The binder, a nanobody, covers a mostly helical surface where acidic side chains flank exposed hydrophobic ones. That surface belongs to a RelE/ParE family toxin from a type II toxin-antitoxin system of a Spirochaetaceae bacterium.

Target: MIRIIWSTIAAQDLDDIVSWILDNHSTRQAESFVNTIDAEVQQLLQQPQSGRVIPELERQNITKYHELVLPPWRLFYTIDSDQVLIHAVIDGKRNIEDVLLRRNIR

Starting nanobody: QVQLVESGGGLVQAEGSLRLSCLVSGDVRRRLVMGWYRQAPGKQREFVARIGLMGGIKYADSVRGRFTISKDNSKKTLYLQMGSLQPEDTAVYYCRLYSDGVYWGQGTQVTVSS

Computed backbone of the complex, before any changes:
Amino acid sequence: MIRIIWSTIAAQDLDDIVSWILDNHSTRQAESFVNTIDAEVQQLLQQPQSGRVIPELERQNITKYHELVLPPWRLFYTIDSDQVLIHAVIDGKRNIEDVLLRRNIR
Amino acid sequence: QVQLVESGGGLVQAEGSLRLSCLVSGDVRRRLVMGWYRQAPGKQREFVARIGLMGGIKYADSVRGRFTISKDNSKKTLYLQMGSLQPEDTAVYYCRLYSDGVYWGQGTQVTVSS
Repeated sequence: MIRIIWSTIAAQDLDDIVSWILDNHSTRQAESFVNTIDAEVQQLLQQPQSGRVIPELERQNITKYHELVLPPWRLFYTIDSDQVLIHAVIDGKRNIEDVLLRRNIR
Repeated sequence: QVQLVESGGGLVQAEGSLRLSCLVSGDVRRRLVMGWYRQAPGKQREFVARIGLMGGIKYADSVRGRFTISKDNSKKTLYLQMGSLQPEDTAVYYCRLYSDGVYWGQGTQVTVSS
């Protein structure tokens, strides 16, 4: 049985985004975002390979990192046997390599 | 109807402890952020602590290290464990919920005597 595991930092990312939407938009928009994230992540229980390999890393022959693209956000994950490990949810304009290095994600 | 009901307030001596509870009742959609606010006599309502959907926590500087926010999703209850209480913590404490709207509780009085 596949399980979805959120790293502590990724969980904080999501909470920070929700808070930002609440501060700058509305409860309705925050709820919609959460429902979208939940639905997309739930699909990984059935199709863990459905997120694309992160293109910036694929060009460097690093293929273990997958992403879900939910504009303007990118959700990064890896697959380990029966687990989907979510490492980050970040603004798509950020440098992914910097994020992985600063968070010691290997 | 969504309702928030605070409990656990009361009179306590300085350096004492109290635990506040906020029960969420009614047909509640996803609880996005829950938190505690307080209002002392003659002052504006101020932020105390909040906890997000994924468990991310924030505290006001004045309570960091003394108060602990937590939640029990199965009981639909938000908690505030208050330690090292001082007279300046005296206030009405309010529970707040962001969901499909913004909801407030009626408040519970906390009085800290010297």

Every complex here is a model, and every binding outcome is a prediction drawn from those models. Numbering is sequential along each chain, not by an antibody scheme. Each candidate modifies the template, the best design so far. Replaced residues are the binder's, and the residues they touch are the target's.

## Candidate 1

R50F and G52N alter CDR2, where Arg50 grazes Ser19 and Gly52 grazes Asp15. Is it correct to say that this candidate outperforms the template?

Result: Incorrect; it is predicted to underperform badly. No reliable pose emerges, and such faint original contacts do not explain why.

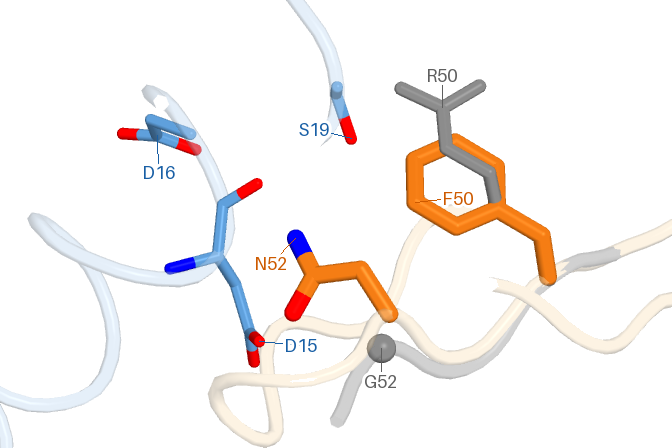
R50F and G52N laid onto the template's pose near Asp15, Asp16 and Ser19, with old side chains gray, new ones orange and target residues blue. In every panel, a dashed line is a polar contact in that particular model; some don't hold up in repeat predictions, and the text doesn't count them.

## Candidate 2

L53P and G55S replace two CDR2 residues whose backbones hydrogen-bond to Asp15; Leu53 also rests against Val34. Is this candidate predicted to bind more strongly?

Result: No, it appears to bind far more weakly. The model cannot place it with confidence. Proline lacks a backbone NH and may disrupt the hold on Asp15, though neither replacement is tested alone.

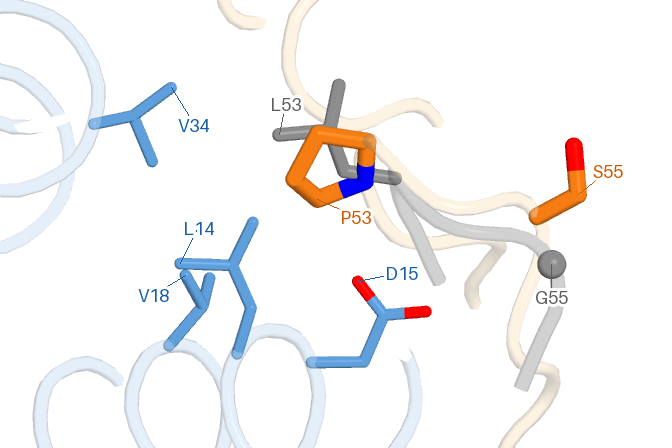
L53P and G55S near target Leu14, Asp15, Val18 and Val34.

## Candidate 3

G55R changes a backbone partner of Asp15, and Y98V removes a CDR3 ring lying against Leu22 and Thr27. Do they make a weaker binder?

Result: No, predicted binding is about unchanged. Arg55 keeps the backbone bond, and Val98 retains only Leu22. The binder's Val33 loses Leu22 while its Asp100 gains a backbone bond to Thr27, perhaps balancing the losses.

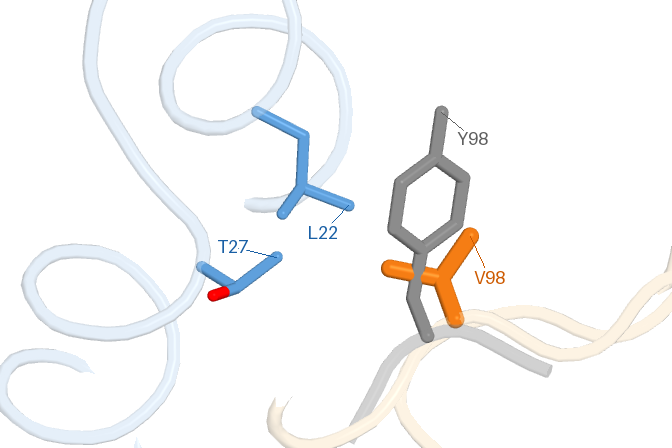
Y98V beside target Leu22 and Thr27.

## Candidate 4

M54I replaces the CDR2 methionine that nestles among Trp6, Ala11, Leu14 and Asp15 and bonds to Asp15 through its backbone. Weaker or stronger?

Result: Far weaker, by prediction. No dependable pose is found. Isoleucine is hydrophobic too, but shorter and branched near the backbone, so shape probably matters here.

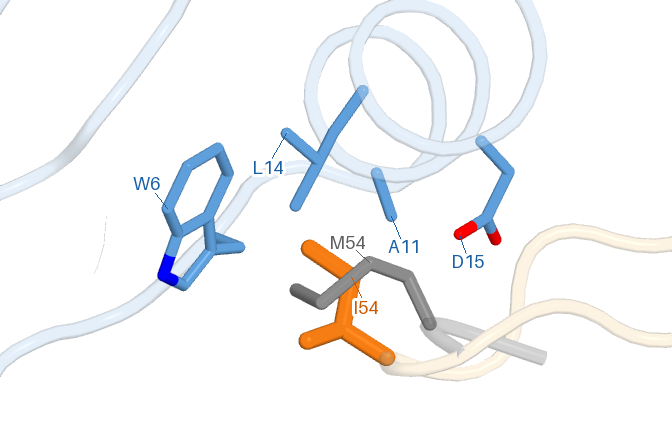
M54I among target Trp6, Ala11, Leu14 and Asp15.

## Candidate 5

M54H puts a ring in place of that same methionine beside Trp6 and Leu14. Is it an upgrade over the template?

Result: No, it is a large predicted downgrade. Again the pose is uncertain. A rigid, polar ring likely cannot follow this hydrophobic patch as flexible methionine does.

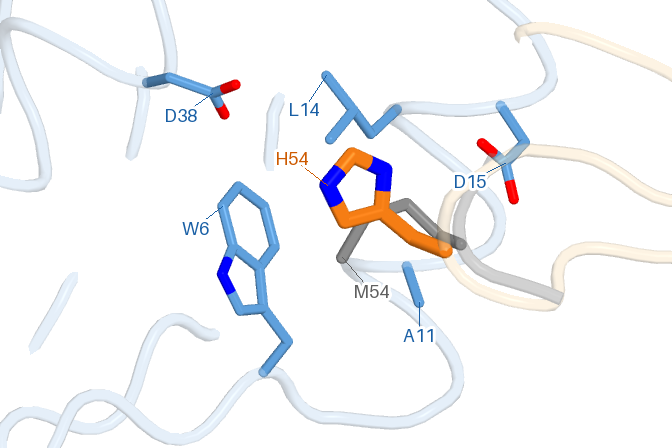
M54H with target Trp6, Ala11, Leu14, Asp15 and Asp38.

## Candidate 6

G56T adds a side chain where CDR2 offers Asp15 only a backbone bond, and Y98V again removes the ring against Leu22 and Thr27. Is it correct to say that this pair outperforms the template?

Result: Correct; it is predicted to do so, and becomes the template. Thr56 keeps the backbone bond, packs against Ala11, Gln12 and Asp15, and hydrogen-bonds to the latter two. Val98 keeps both of tyrosine's partners. The binder's Arg50 gains a salt bridge to Asp16, while its Val33 loses Leu22. Threonine's hydroxyl and methyl plausibly suit this mixed surface, although G56T is never isolated.

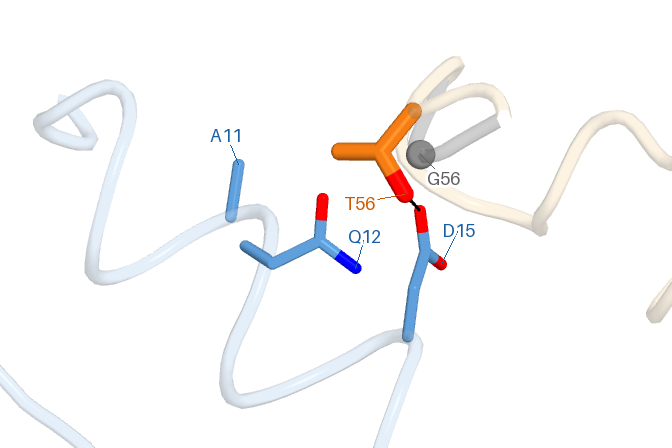
G56T beside target Ala11, Gln12 and Asp15.

## Candidate 7

V33E replaces a CDR1 valine that now only brushes Val18 and Leu22. Is this candidate predicted to bind more strongly?

Result: Yes, it appears to, and V33E is carried forward. Glu33 hydrogen-bonds to Ser19 and lies against Leu22, though the binder's Lys58 loses a salt bridge to Asp16. The longer side chain probably helps by reaching a polar partner while its stem covers the leucine.

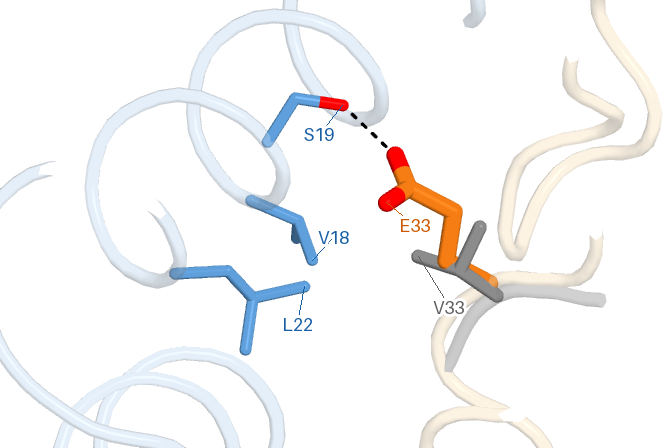
V33E near target Val18, Ser19 and Leu22.

## Candidate 8

L32V shortens a CDR1 leucine resting on Ala30, Glu31 and Val34, while S99N changes a CDR3 serine grazing Thr27 and Glu31. Do they make a weaker binder?

Result: Yes, much weaker in the prediction. Val32 has no stable contact, and Asn99 only skims Thr27. The binder's Arg30 loses Val34 and Asn35, and its Glu33 loses Leu22. New salt bridges from its Arg29 and Arg31 apparently cannot repay the lost packing.

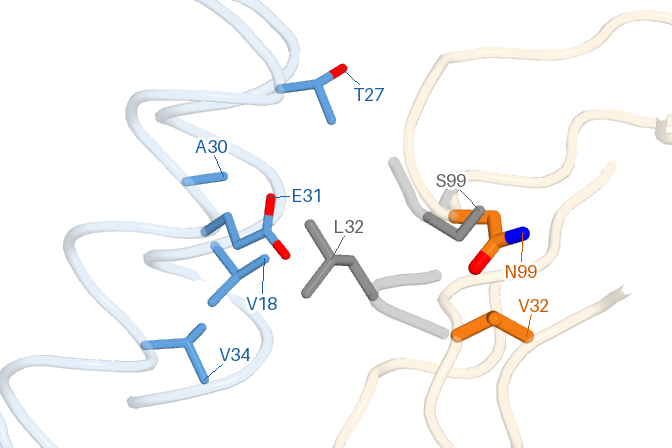
L32V and S99N near target Val18, Thr27, Ala30, Glu31 and Val34.

## Candidate 9

R30N replaces a CDR1 arginine that packs against Val34 and bonds to Asn35. T56H replaces the threonine engaging Ala11, Gln12 and Asp15. Weaker or stronger?

Result: Much weaker, as modelled. Asn30 keeps Asn35 but loses Val34. His56 loses Ala11 and both side-chain hydrogen bonds, and the bridge from the binder's Arg50 to Asp16 disappears. Either replacement could be responsible.

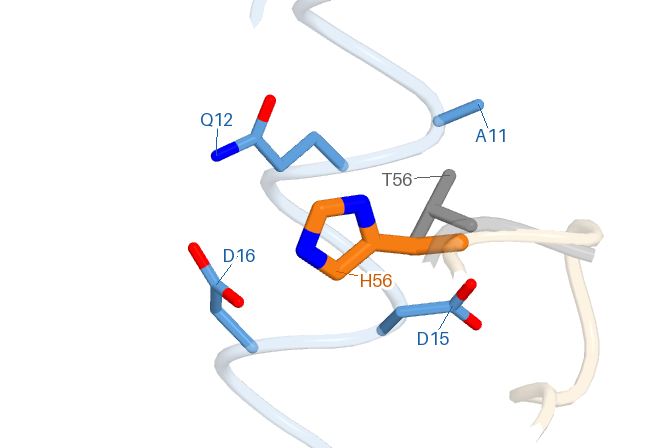
T56H beside target Ala11, Gln12, Asp15 and Asp16.

## Candidate 10

V102I enlarges a CDR3 residue that scarcely reaches Thr27. Is it an upgrade?

Result: No, it is a predicted sideways move. Ile102 is equally peripheral, so the extra carbon probably finds nothing to cover.

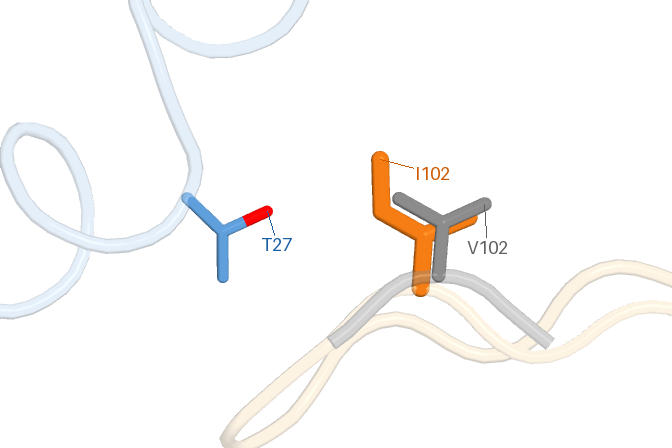
V102I near target Thr27.

## Candidate 11

V98A trims a CDR3 contact with Leu22, and G101H replaces a glycine grazing Thr27. Is it correct to say that this candidate outperforms the template?

Result: Correct; it is predicted to bind better, and both replacements enter the template. Ala98 still meets Leu22, and His101 only brushes Thr27. Elsewhere in the binder, Leu32 shifts from Ala30 and Glu31 to Leu22, Glu33 packs against Ser19, and Lys58 regains Asp16. The gain may come from this resettling, with neither replacement individually credited.

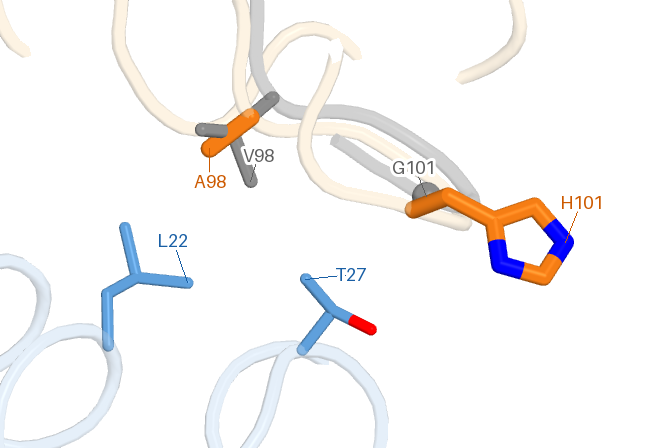
V98A and G101H near target Leu22 and Thr27.

## Candidate 12

L53I changes the leucine touching Val34 and Asp15, and M54D replaces the methionine among Trp6, Ala11, Leu14 and Asp15. Is stronger binding predicted?

Result: No, it appears far weaker. Ile53 keeps Val34 but loses its backbone bond, and the binder's Arg50 loses a bond to Ser19. Asp54 retains only Asp15, placing like charges together. Repulsion and lost hydrophobic contact are likely causes.

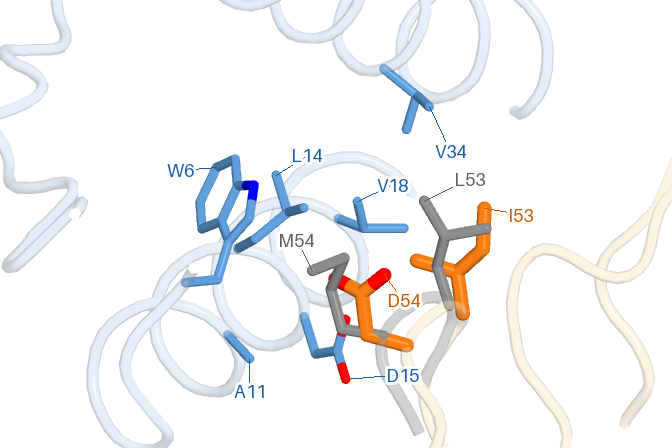
L53I and M54D near target Trp6, Ala11, Leu14, Asp15, Val18 and Val34.

## Candidate 13

L32A shortens the leucine now on Leu22, and M54G removes the side chain against Trp6, Ala11, Leu14 and Asp15. Do they make a weaker binder?

Result: Yes, far weaker by prediction. No convincing pose remains, plausibly because two hydrophobic supports go at once.

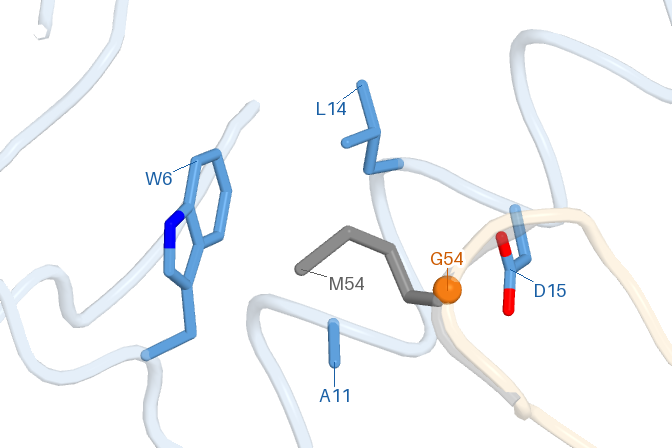
M54G laid onto the template's pose by target Trp6, Ala11, Leu14 and Asp15.

## Candidate 14

E33R reverses the charge beside Ser19 and Leu22, and T56E replaces the threonine that packs against Ala11 and Gln12 and bonds to Asp15. Weaker or stronger?

Result: Weaker, according to the model. Arg33 keeps both partners and adds a salt bridge to Asp23. Glu56, however, brings negative charge near Asp15 and Asp16, and the binder's Arg50 and Lys58 both lose Asp16. Disruption of this acidic patch probably outweighs the gains.

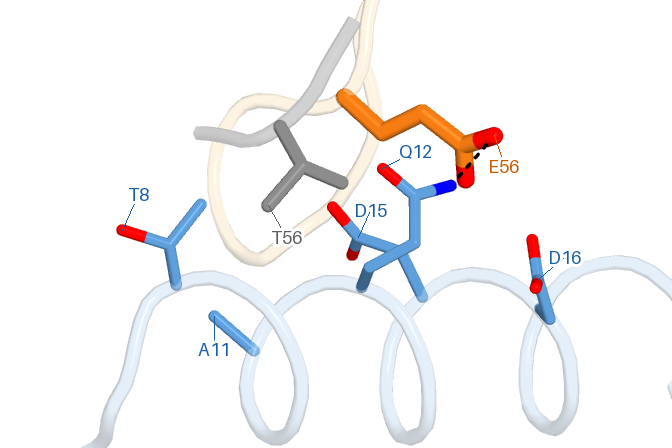
T56E near target Thr8, Ala11, Gln12, Asp15 and Asp16.

## Candidate 15

G55L adds bulk at a glycine that now only skims Asp15. Is it an upgrade?

Result: No, predicted binding is comparable. Leu55 makes just as little contact, suggesting that side chains here point away from the target.

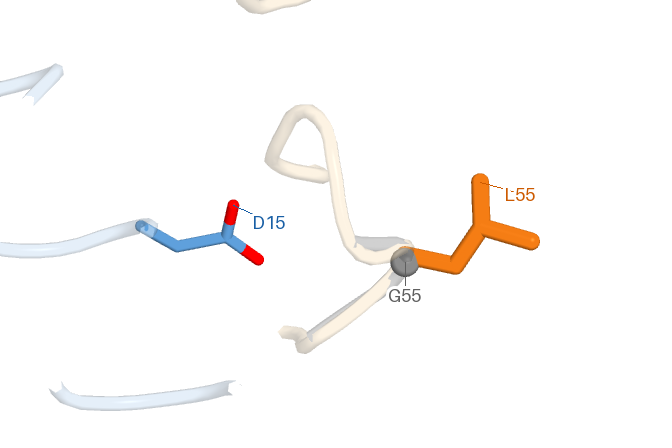
G55L near target Asp15.

## Candidate 16

G52F enlarges the glycine grazing Asp15, and R96E reverses a CDR3 charge that forms a salt bridge with Asp23. Is it correct to say that this pair outperforms the template?

Result: Incorrect; it is predicted to fall far short. The binder adopts a different pose, with Phe52 against Gln42 and Leu45 and Glu96 paired with Arg3. Crowding at position 52 or repulsion from Asp23 may disfavor the original site.

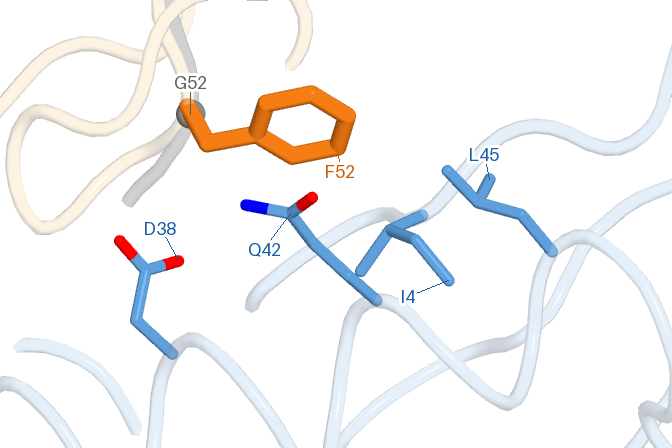
G52F with target Ile4, Asp38, Gln42 and Leu45, the template laid onto the new pose.

## What the target wants

The overall best is candidate 11, carrying V33E, G56T, Y98A and G101H. It is predicted to bind far better than the starting design, with a confidently modelled interface.

Final nanobody: QVQLVESGGGLVQAEGSLRLSCLVSGDVRRRLEMGWYRQAPGKQREFVARIGLMGTIKYADSVRGRFTISKDNSKKTLYLQMGSLQPEDTAVYYCRLASDHVYWGQGTQVTVSS

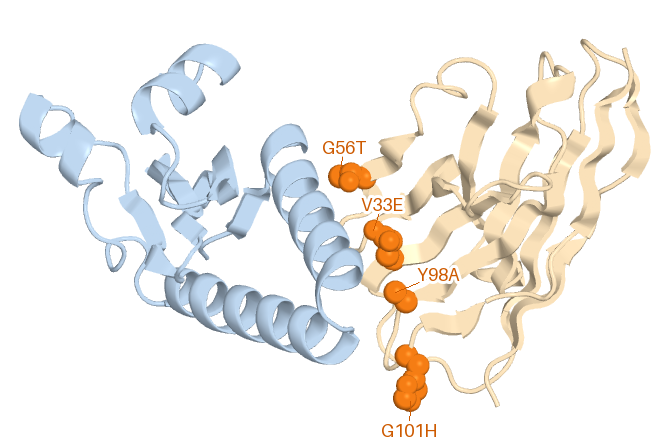
The final complex, target pale blue and binder pale orange, with side chains that differ from the start as orange spheres.

The predictions favor a CDR2 anchored on the target's Asp15. The binder's Leu53, Met54 and Thr56 all bond to it through their backbones, flexible Met54 covers the patch at Trp6 and Leu14, and small, polar Thr56 adds a side-chain bond.

Around that core, they favor the binder's Leu32 and Ala98 against Leu22, and its Glu33 reaching Ser19. Positive charges meet the target's acids: Arg50 and Lys58 at Asp16, Arg96 at Asp23, and Arg30 at Asp38. Binder positions 55 and 102 appear tolerant.

The predictions argue against replacing Met54. With less certainty, since these changes come in pairs, they also disfavor shortening Leu32 or Arg30, enlarging Gly52, putting proline at 53, and placing acidic side chains beside the target's Asp15 and Asp16.